# Mutations in a nanobody designed against a Pseudomonas peptidase

The target is a peptidase, or possibly one domain of it, from an unclassified Pseudomonas.

Target sequence: MPFTQLNQELRHDLKQAADLLNWCGVDLSKLSVRLSEAGREEDAQEALRIAQALQETEDKLTEYADEVRVGRIVRGKAE

Starting nanobody (VHH), numbered sequentially: QVQLQESGGGLVQAGDSLRLSCAASGRTSIIKGMGWFRQAPGKEREFVAASGQGTVYADSVKGRFTISRNNAKNTVYLQMNSLKPEDTAVYYCVAVKLRYVSEYVPLSSADYWGQGTQVTVSS

Folding the sequences together gives this model.
Amino acid sequence: MPFTQLNQELRHDLKQAADLLNWCGVDLSKLSVRLSEAGREEDAQEALRIAQALQETEDKLTEYADEVRVGRIVRGKAE
Amino acid sequence: QVQLQESGGGLVQAGDSLRLSCAASGRTSIIKGMGWFRQAPGKEREFVAASGQGTVYADSVKGRFTISRNNAKNTVYLQMNSLKPEDTAVYYCVAVKLRYVSEYVPLSSADYWGQGTQVTVSS
């Protein structure tokens, strides 16, 4: 599928947002370890629940970026 | 939901190698990572290694143990080289639904556990 500049920009933005979510999930996992080591198990579990939500959103953004790549999502021109 | 079955444990001598296997069955599509914990007699369970988004090892096994996966078979392997008596433990296969564990798999994030396989290293 031919890529327009708008589609290339959209795919790039989606991938960058997904990468940010991945980074946040990793940091939350590290925080969960520190909380658990400090005996704060409820807080550690909360961090993991937030990381689960980030994982779900990262998966969606990655899927959208792939749909842009193959032409199933097309960004129209702005006026 | 997910069942994990370990194999490959046994009695070996210090310096020997041993390879553990763990096969996952059931709803394996929810698994984002697999790994190993171990528990020596009278001690708490401790993290050994995990493979998911990345690969992580406990400091005590780095350079001696290698984790690998066959995703088509939903199987994880632990190659244990240069075994020491302090490696003696029950080794548990674990599976996680969260892929972000990158430096260490917390005990609380291991969603599924196998029954364990005994590894004994004599001096």

All structures and effects on binding described here are computed predictions, not measurements.

## 1. L98E, S108T and S109I

The CDR3 mutations L98E, S108T and S109I give a poorer predicted binder than the starting design, which remains the baseline. Originally, binder L98 rests against target A51 and Q55, binder S108 hydrogen-bonds to target Q45, and binder S109 grazes target L48. The mutant cannot be placed reliably. A charge may suit the packing site of binder L98 poorly, but the three effects cannot be separated.

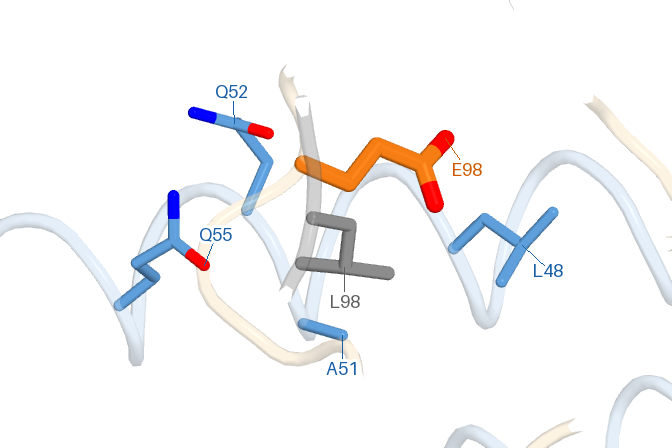
L98E overlaid on the earlier pose, with the old side chain gray, the new one orange, and target L48, A51, Q52 and Q55 blue. These views use one predicted model apiece and draw its polar contacts as dashes; the text follows the consensus of the predictions, so the two can differ.

## 2. L107R, S108H and S109A

With L107R, S108H and S109A in CDR3, the modelled interface improves, and all three enter the baseline. Binder H108 trades serine's hydrogen bond to target Q45 for one to target S32 and packs against target A44 and L48. Before and after, binder position 107 has no stable contact and position 109 only brushes target L48. Histidine's larger surface is a plausible contributor, although no design isolates it.

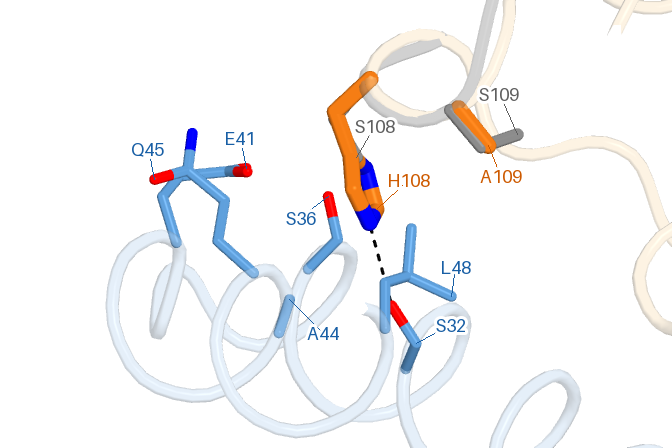
S108H and S109A with target S32, A44, Q45 and L48.

## 3. R99S

R99S in CDR3 is predicted to be very harmful and is discarded. Binder R99 forms salt bridges with target E58 and D59, and meets target Q55 through packing and a backbone hydrogen bond. The serine design has no dependable pose, probably because a short, neutral side chain cannot engage this acidic patch.

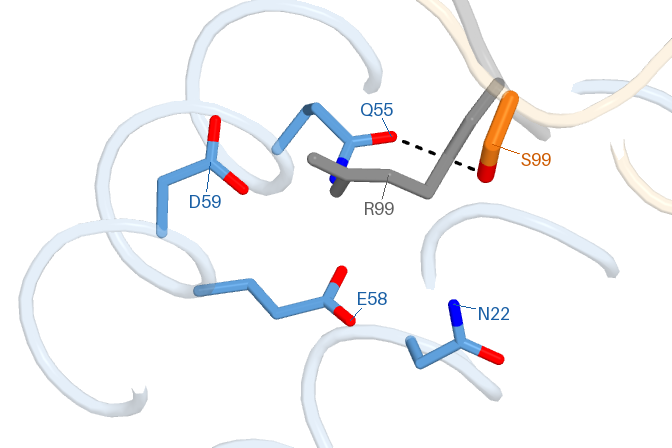
R99S with target N22, Q55, E58 and D59.

## 4. Q53W

Q53W in CDR2 makes a poorer predicted binder, so the baseline stands. Binder Q53 hydrogen-bonds to target N22, whereas the mutant's placement is uncertain. Two amides can donate and accept hydrogen bonds with each other, a pairing that a bulky indole may be unable to reproduce.

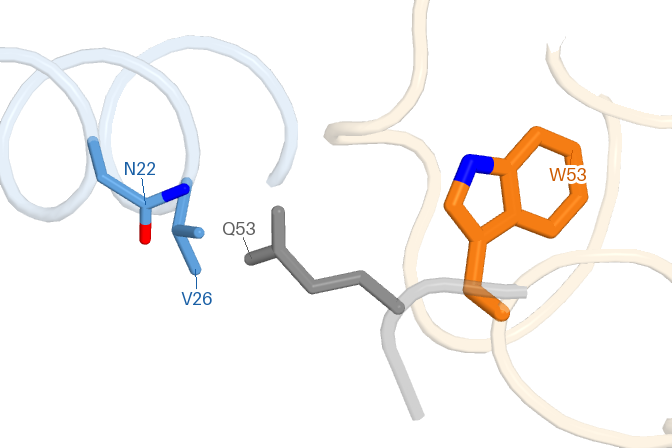
Q53W beside target N22 and V26.

## 5. K32L

The modelled interface deteriorates sharply with K32L in CDR1, and lysine is retained. Binder K32 makes only marginal contact with target Q55, yet the leucine design lacks a reliable pose. So slight a contact does not explain so large a loss.

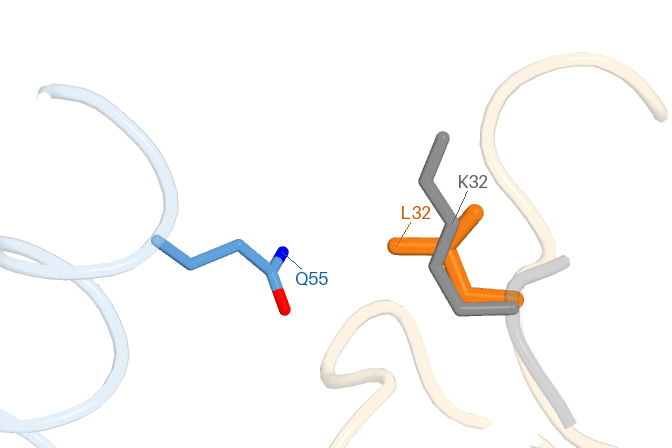
K32L near target Q55.

## 6. L98I

L98I in CDR3 is predicted to be harmful and is not kept. In the baseline, binder L98 lies against target L48, A51, Q52 and Q55, along one helical face. The mutant has no well-defined placement. Isoleucine is similarly hydrophobic but branches nearer the backbone, which suggests that shape matters here.

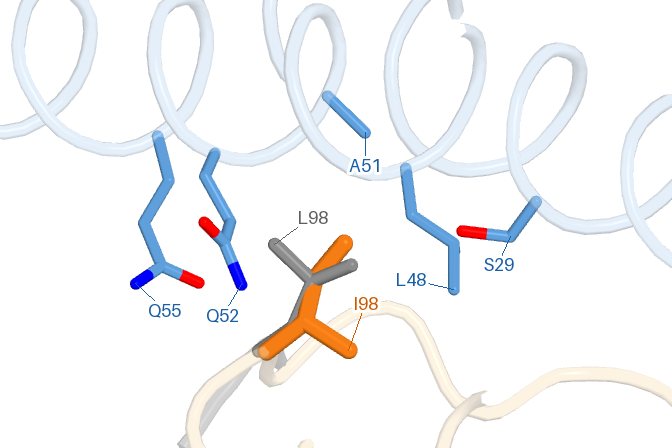
L98I with target L48, A51, Q52 and Q55.

## 7. Y100F

The design carrying Y100F in CDR3 is a poorer predicted binder and is set aside. Binder Y100 packs against target N22, G25, V26, A51, L54 and Q55. Its backbone hydrogen-bonds to target S29, and its hydroxyl to target E58 and the backbone of L54 and Q55. Phenylalanine yields no trustworthy pose, suggesting that the hydroxyl helps anchor the ring in this arrangement.

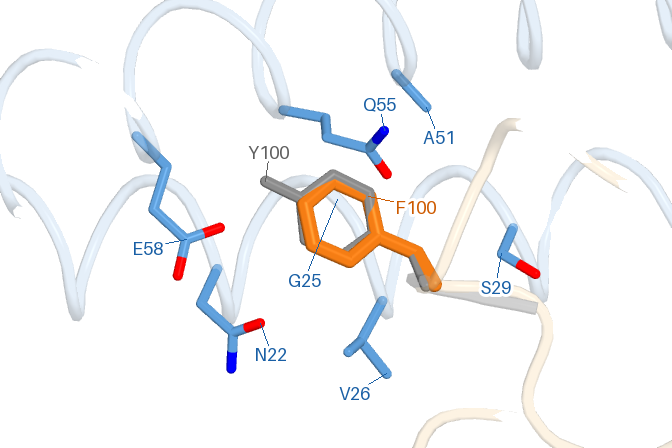
Y100F among target N22, G25, V26, Q55 and E58.

## 8. Y104F

Y104F in CDR3 is predicted to be harmless, but brings no gain and is not adopted. Either ring contacts target V33, so the hydroxyl appears dispensable in this baseline. Elsewhere, binder Y100 loses its contacts with target L54, and binder E103 its salt bridge to target K30, without evident cost.

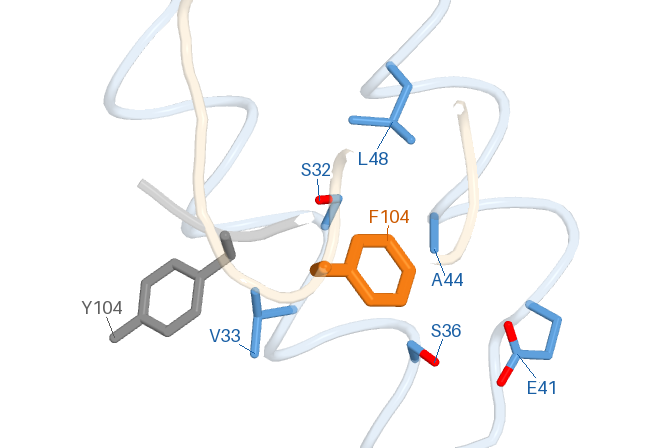
Y104F with target S32, V33, S36 and E41, the old binder overlaid on the new pose.

## 9. K97R, L98Y and Y100S

Combining K97R, L98Y and Y100S in CDR3 produces a much poorer predicted binder, leaving the baseline unchanged. All three original residues touch target Q55, binder K97 through a backbone hydrogen bond, and the mutant cannot be positioned with confidence. Removing the extensively packed ring of binder Y100 could be costly, but the neighbouring mutations may share responsibility.

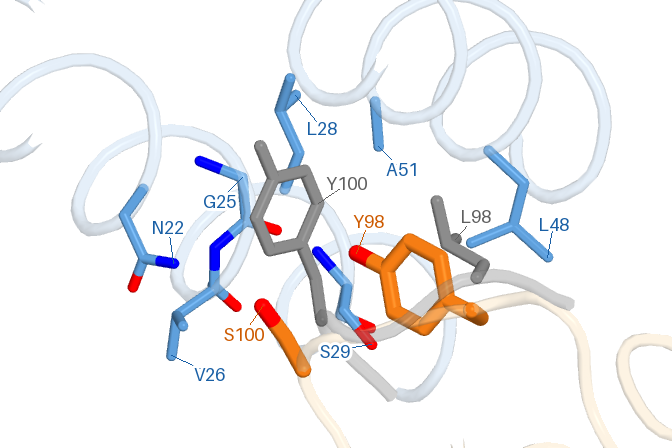
Y100S and L98Y overlaid on the earlier pose, with target N22, G25, V26, L48 and A51.

## 10. Y100W

With Y100W the modelled interface deteriorates, and tyrosine stays. No reliable pose emerges for the mutant. Tryptophan preserves aromatic character, but presumably cannot replace the hydroxyl's bonds to target E58 and the nearby target backbone in this baseline's geometry.

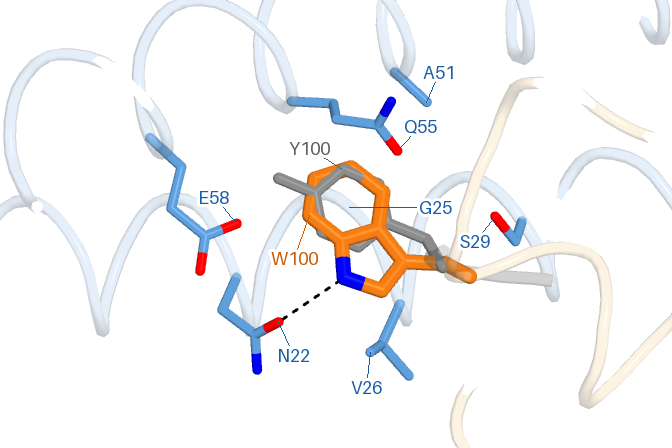
Y100W with target N22, G25, V26, Q55 and E58.

## 11. P106I

P106I in CDR3 is predicted to be helpful and joins the baseline. Binder P106 leans on target V33, whereas isoleucine has no persistent target contact, and the pose shifts. Binder K32 gains a salt bridge to target D59, and binder Y104 packs against target S32. Binder Y100 now packs against target S29, but gives up its packing with target N22 and its hydrogen bonds to target S29 and L54. The benefit seems indirect, perhaps because removing proline's backbone constraint lets the loop settle differently.

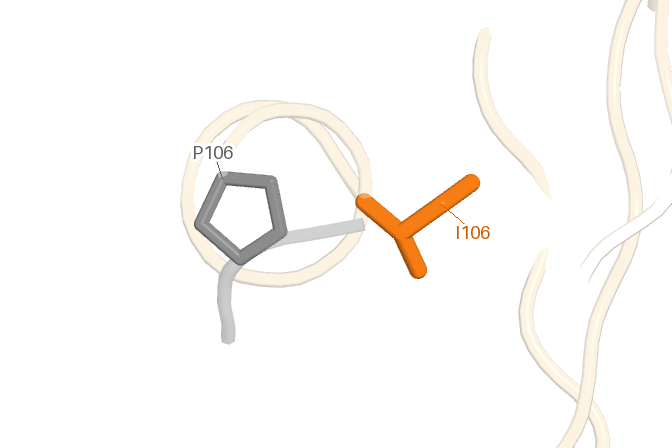
P106I, with the old binder overlaid on the new pose and no target residue near enough to draw.

## 12. K97R, L98F and R99N

Together, K97R, L98F and R99N in CDR3 are predicted to be very harmful and are dropped. The salt bridge from binder position 97 moves from target E56 to D59, and binder F98 adds target Q55 to leucine's contacts with A51 and Q52. Binder N99 only skims target N22, whereas arginine hydrogen-bonds to target N22 and Q55 and pairs with E58. The lost charge is a likely contributor, as with R99S, though it is not isolated here.

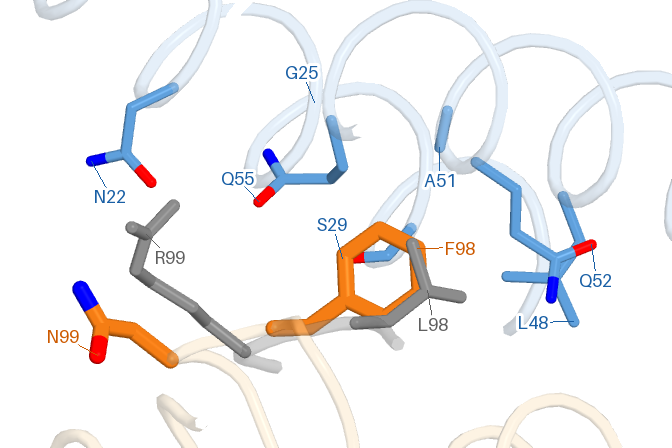
L98F and R99N with target N22, A51, Q52 and Q55.

## 13. Y100I

Y100I gives a much poorer predicted binder and is rejected. In the shifted baseline, binder Y100 lies against target S29 and K30, while isoleucine touches target V26 and S29. This modest exchange hardly accounts for the size of the loss, although a branched aliphatic group may substitute poorly for a broad, flat ring.

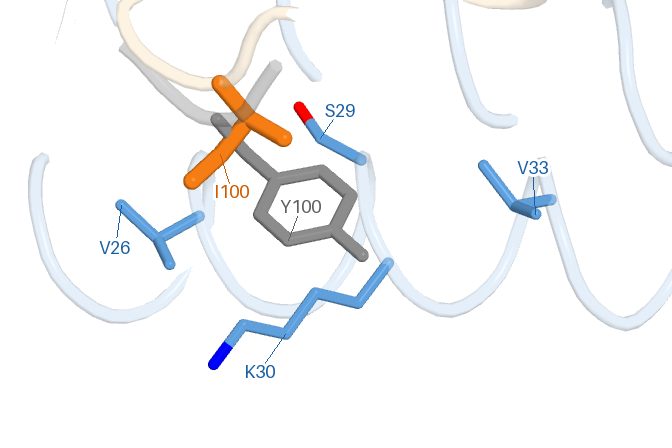
Y100I with target V26, S29, K30 and V33.

## 14. Y100W in the P106I background

On this baseline, Y100W leaves predicted binding about the same and is not carried forward. Where tyrosine contacts target S29 and K30, binder W100 packs against target N22, G25, V26, A51 and Q55. It also hydrogen-bonds to target N22 and, through its backbone, to target S29, while binder Y104 loses its packing with target E41. The contrast with design 10 suggests that tolerance of a larger ring depends on the surrounding loop.

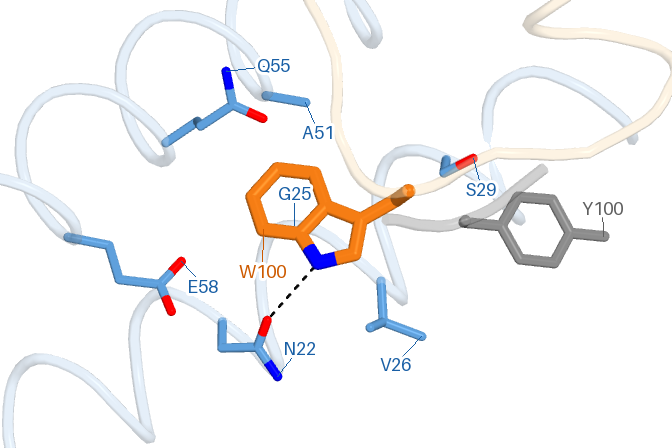
Y100W among target N22, G25, V26, S29, A51 and Q55.

## 15. V105F

V105F in CDR3 yields a better predicted binder, which becomes the baseline. Valine reaches only target L48, but binder F105 spans target L28, S29, S32, A47, L48 and A51, apparently filling a largely hydrophobic groove between helices. Binder Y100 regains packing with target N22 and hydrogen bonds to target E58 and the Q55 backbone, while ceasing to pack against target S29. Binder K32 loses its salt bridge to target D59, and binder L98 its contact with target A51.

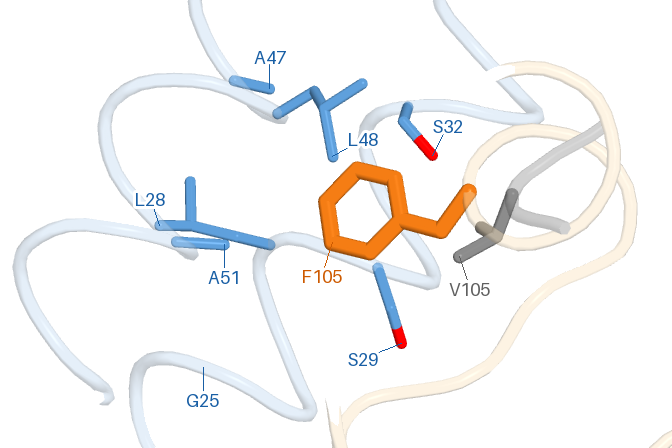
V105F with target L28, S29, S32, A47, L48 and A51.

## 16. R99Y, Y100I and E103K

With R99Y, Y100I and E103K in CDR3, the modelled interface deteriorates severely, and the baseline holds. The mutant, whose pose is unresolved, lacks both the arginine that pairs with target E58 and D59 and the binder Y100 hydroxyl that bonds to target E58. Binder E103 scarcely reaches target V33. Earlier single mutations point to positions 99 and 100, without excluding an effect of the charge reversal.

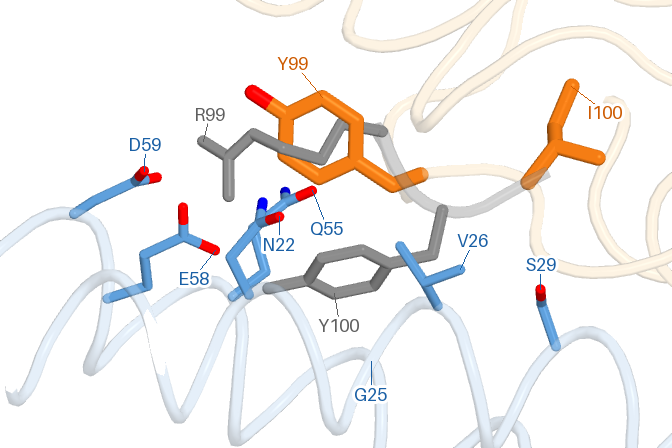
Y100I and R99Y overlaid on the earlier pose, with target N22, Q55, E58 and D59.

## 17. R99L

R99L is predicted to be highly harmful, so arginine remains. Binder R99 contacts target Q55 and bridges to E58 and D59, whereas the leucine design has no credible placement. Since both serine and leucine fare badly, this site probably needs reach and positive charge.

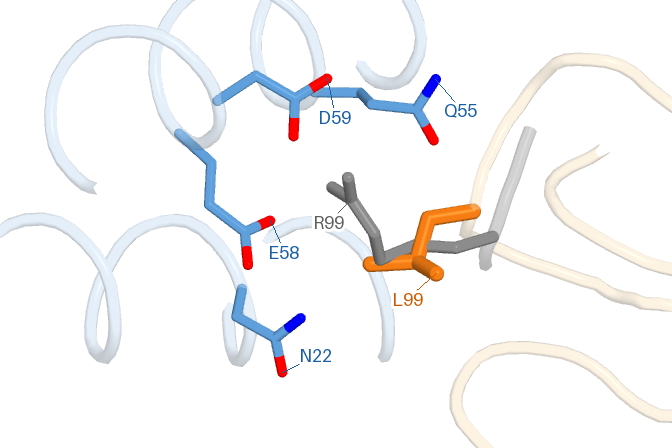
R99L with target N22, Q55, E58 and D59.

## 18. S102T

The design with S102T in CDR3 is a poorer predicted binder and is not retained. Threonine keeps serine's packing against target S29 and the hydrogen bond to its backbone, but exchanges a hydrogen bond to target S32 for contact with V33. The added methyl may nudge the interface: binder Q53 and Y104 stop packing against target V26 and Q45, respectively, and binder Y100 loses its bond to the target Q55 backbone.

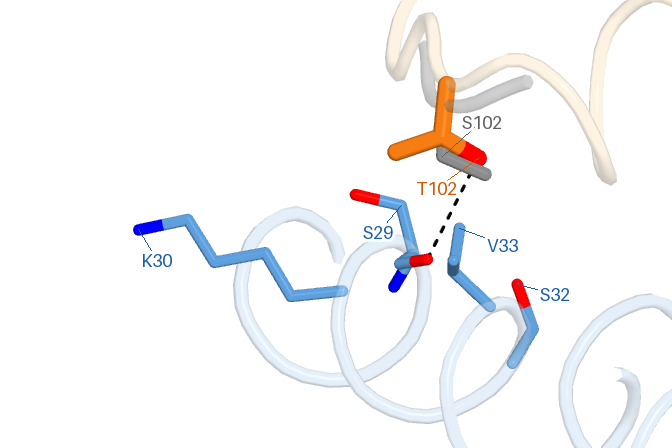
S102T with target S29, K30, S32 and V33.

## 19. F105I

F105I makes the modelled interface deteriorate greatly, and phenylalanine is kept. Binder I105 touches only target S29 and V33, leaving the groove. Binder Q53 loses its hydrogen bond to target N22, and binder K97 and R99 their backbone bonds to target Q55. New salt bridges from binder K32 and K97 to target D59 and E56, and packing of binder L98 against target A51, do not compensate. Like valine, isoleucine seems to lack the ring's reach.

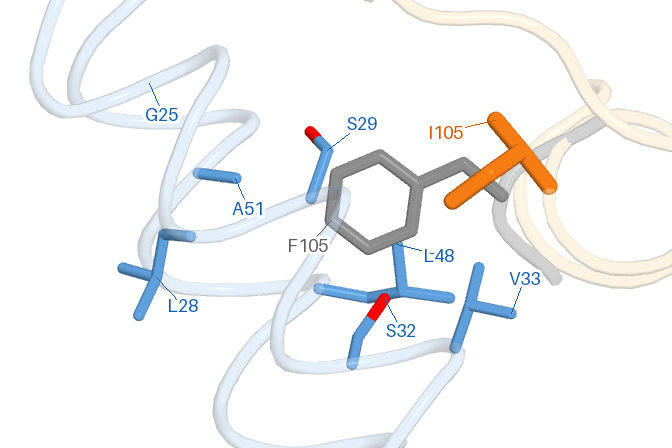
F105I with target L28, S29, S32, V33, L48 and A51.

## The final design and what the predictions favor

The best is design 15, which carries V105F, P106I, L107R, S108H and S109A. It is a far better predicted binder than the starting nanobody, with a confidently modelled interface.

Final sequence: QVQLQESGGGLVQAGDSLRLSCAASGRTSIIKGMGWFRQAPGKEREFVAASGQGTVYADSVKGRFTISRNNAKNTVYLQMNSLKPEDTAVYYCVAVKLRYVSEYFIRHAADYWGQGTQVTVSS

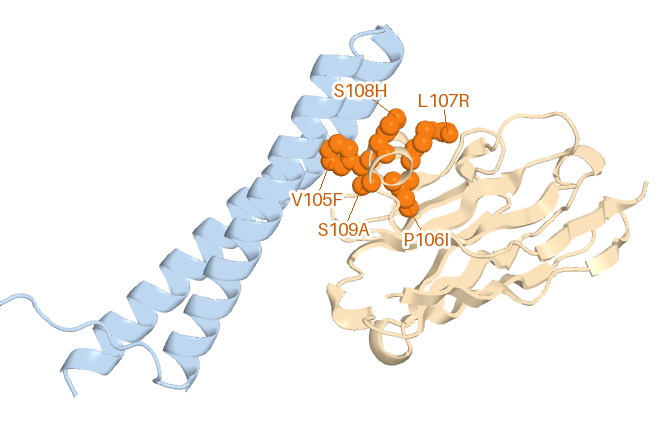
The final complex, with the target pale blue, the binder pale orange and side chains that differ from the start as orange spheres.

The predictions favor a CDR3 that covers the target's helices with aromatic rings and secures them with polar contacts. Binder F105 occupies the groove around target L28, L48 and A51, and binder R99 pairs with target E58 and D59. Binder position 100 favors a ring able to hydrogen-bond, namely tyrosine, with tryptophan matching it only in the design made after P106I. Binder Y104 covers the surface around target V33 and A44 and bonds to target E41, although phenylalanine is tolerated in an earlier baseline.

Around this core, the models prefer binder L98 for packing, Q53 for hydrogen bonding to target N22, and a small S102 beside target S29 and S32. They also favor binder K32 and I106, neither of which is among the final contacts, and R107, H108 and A109 as a group. They disfavor removing the charge at binder position 99 or 32, placing tryptophan at 53, and introducing β-branched side chains at 98, 100, 102 or 105.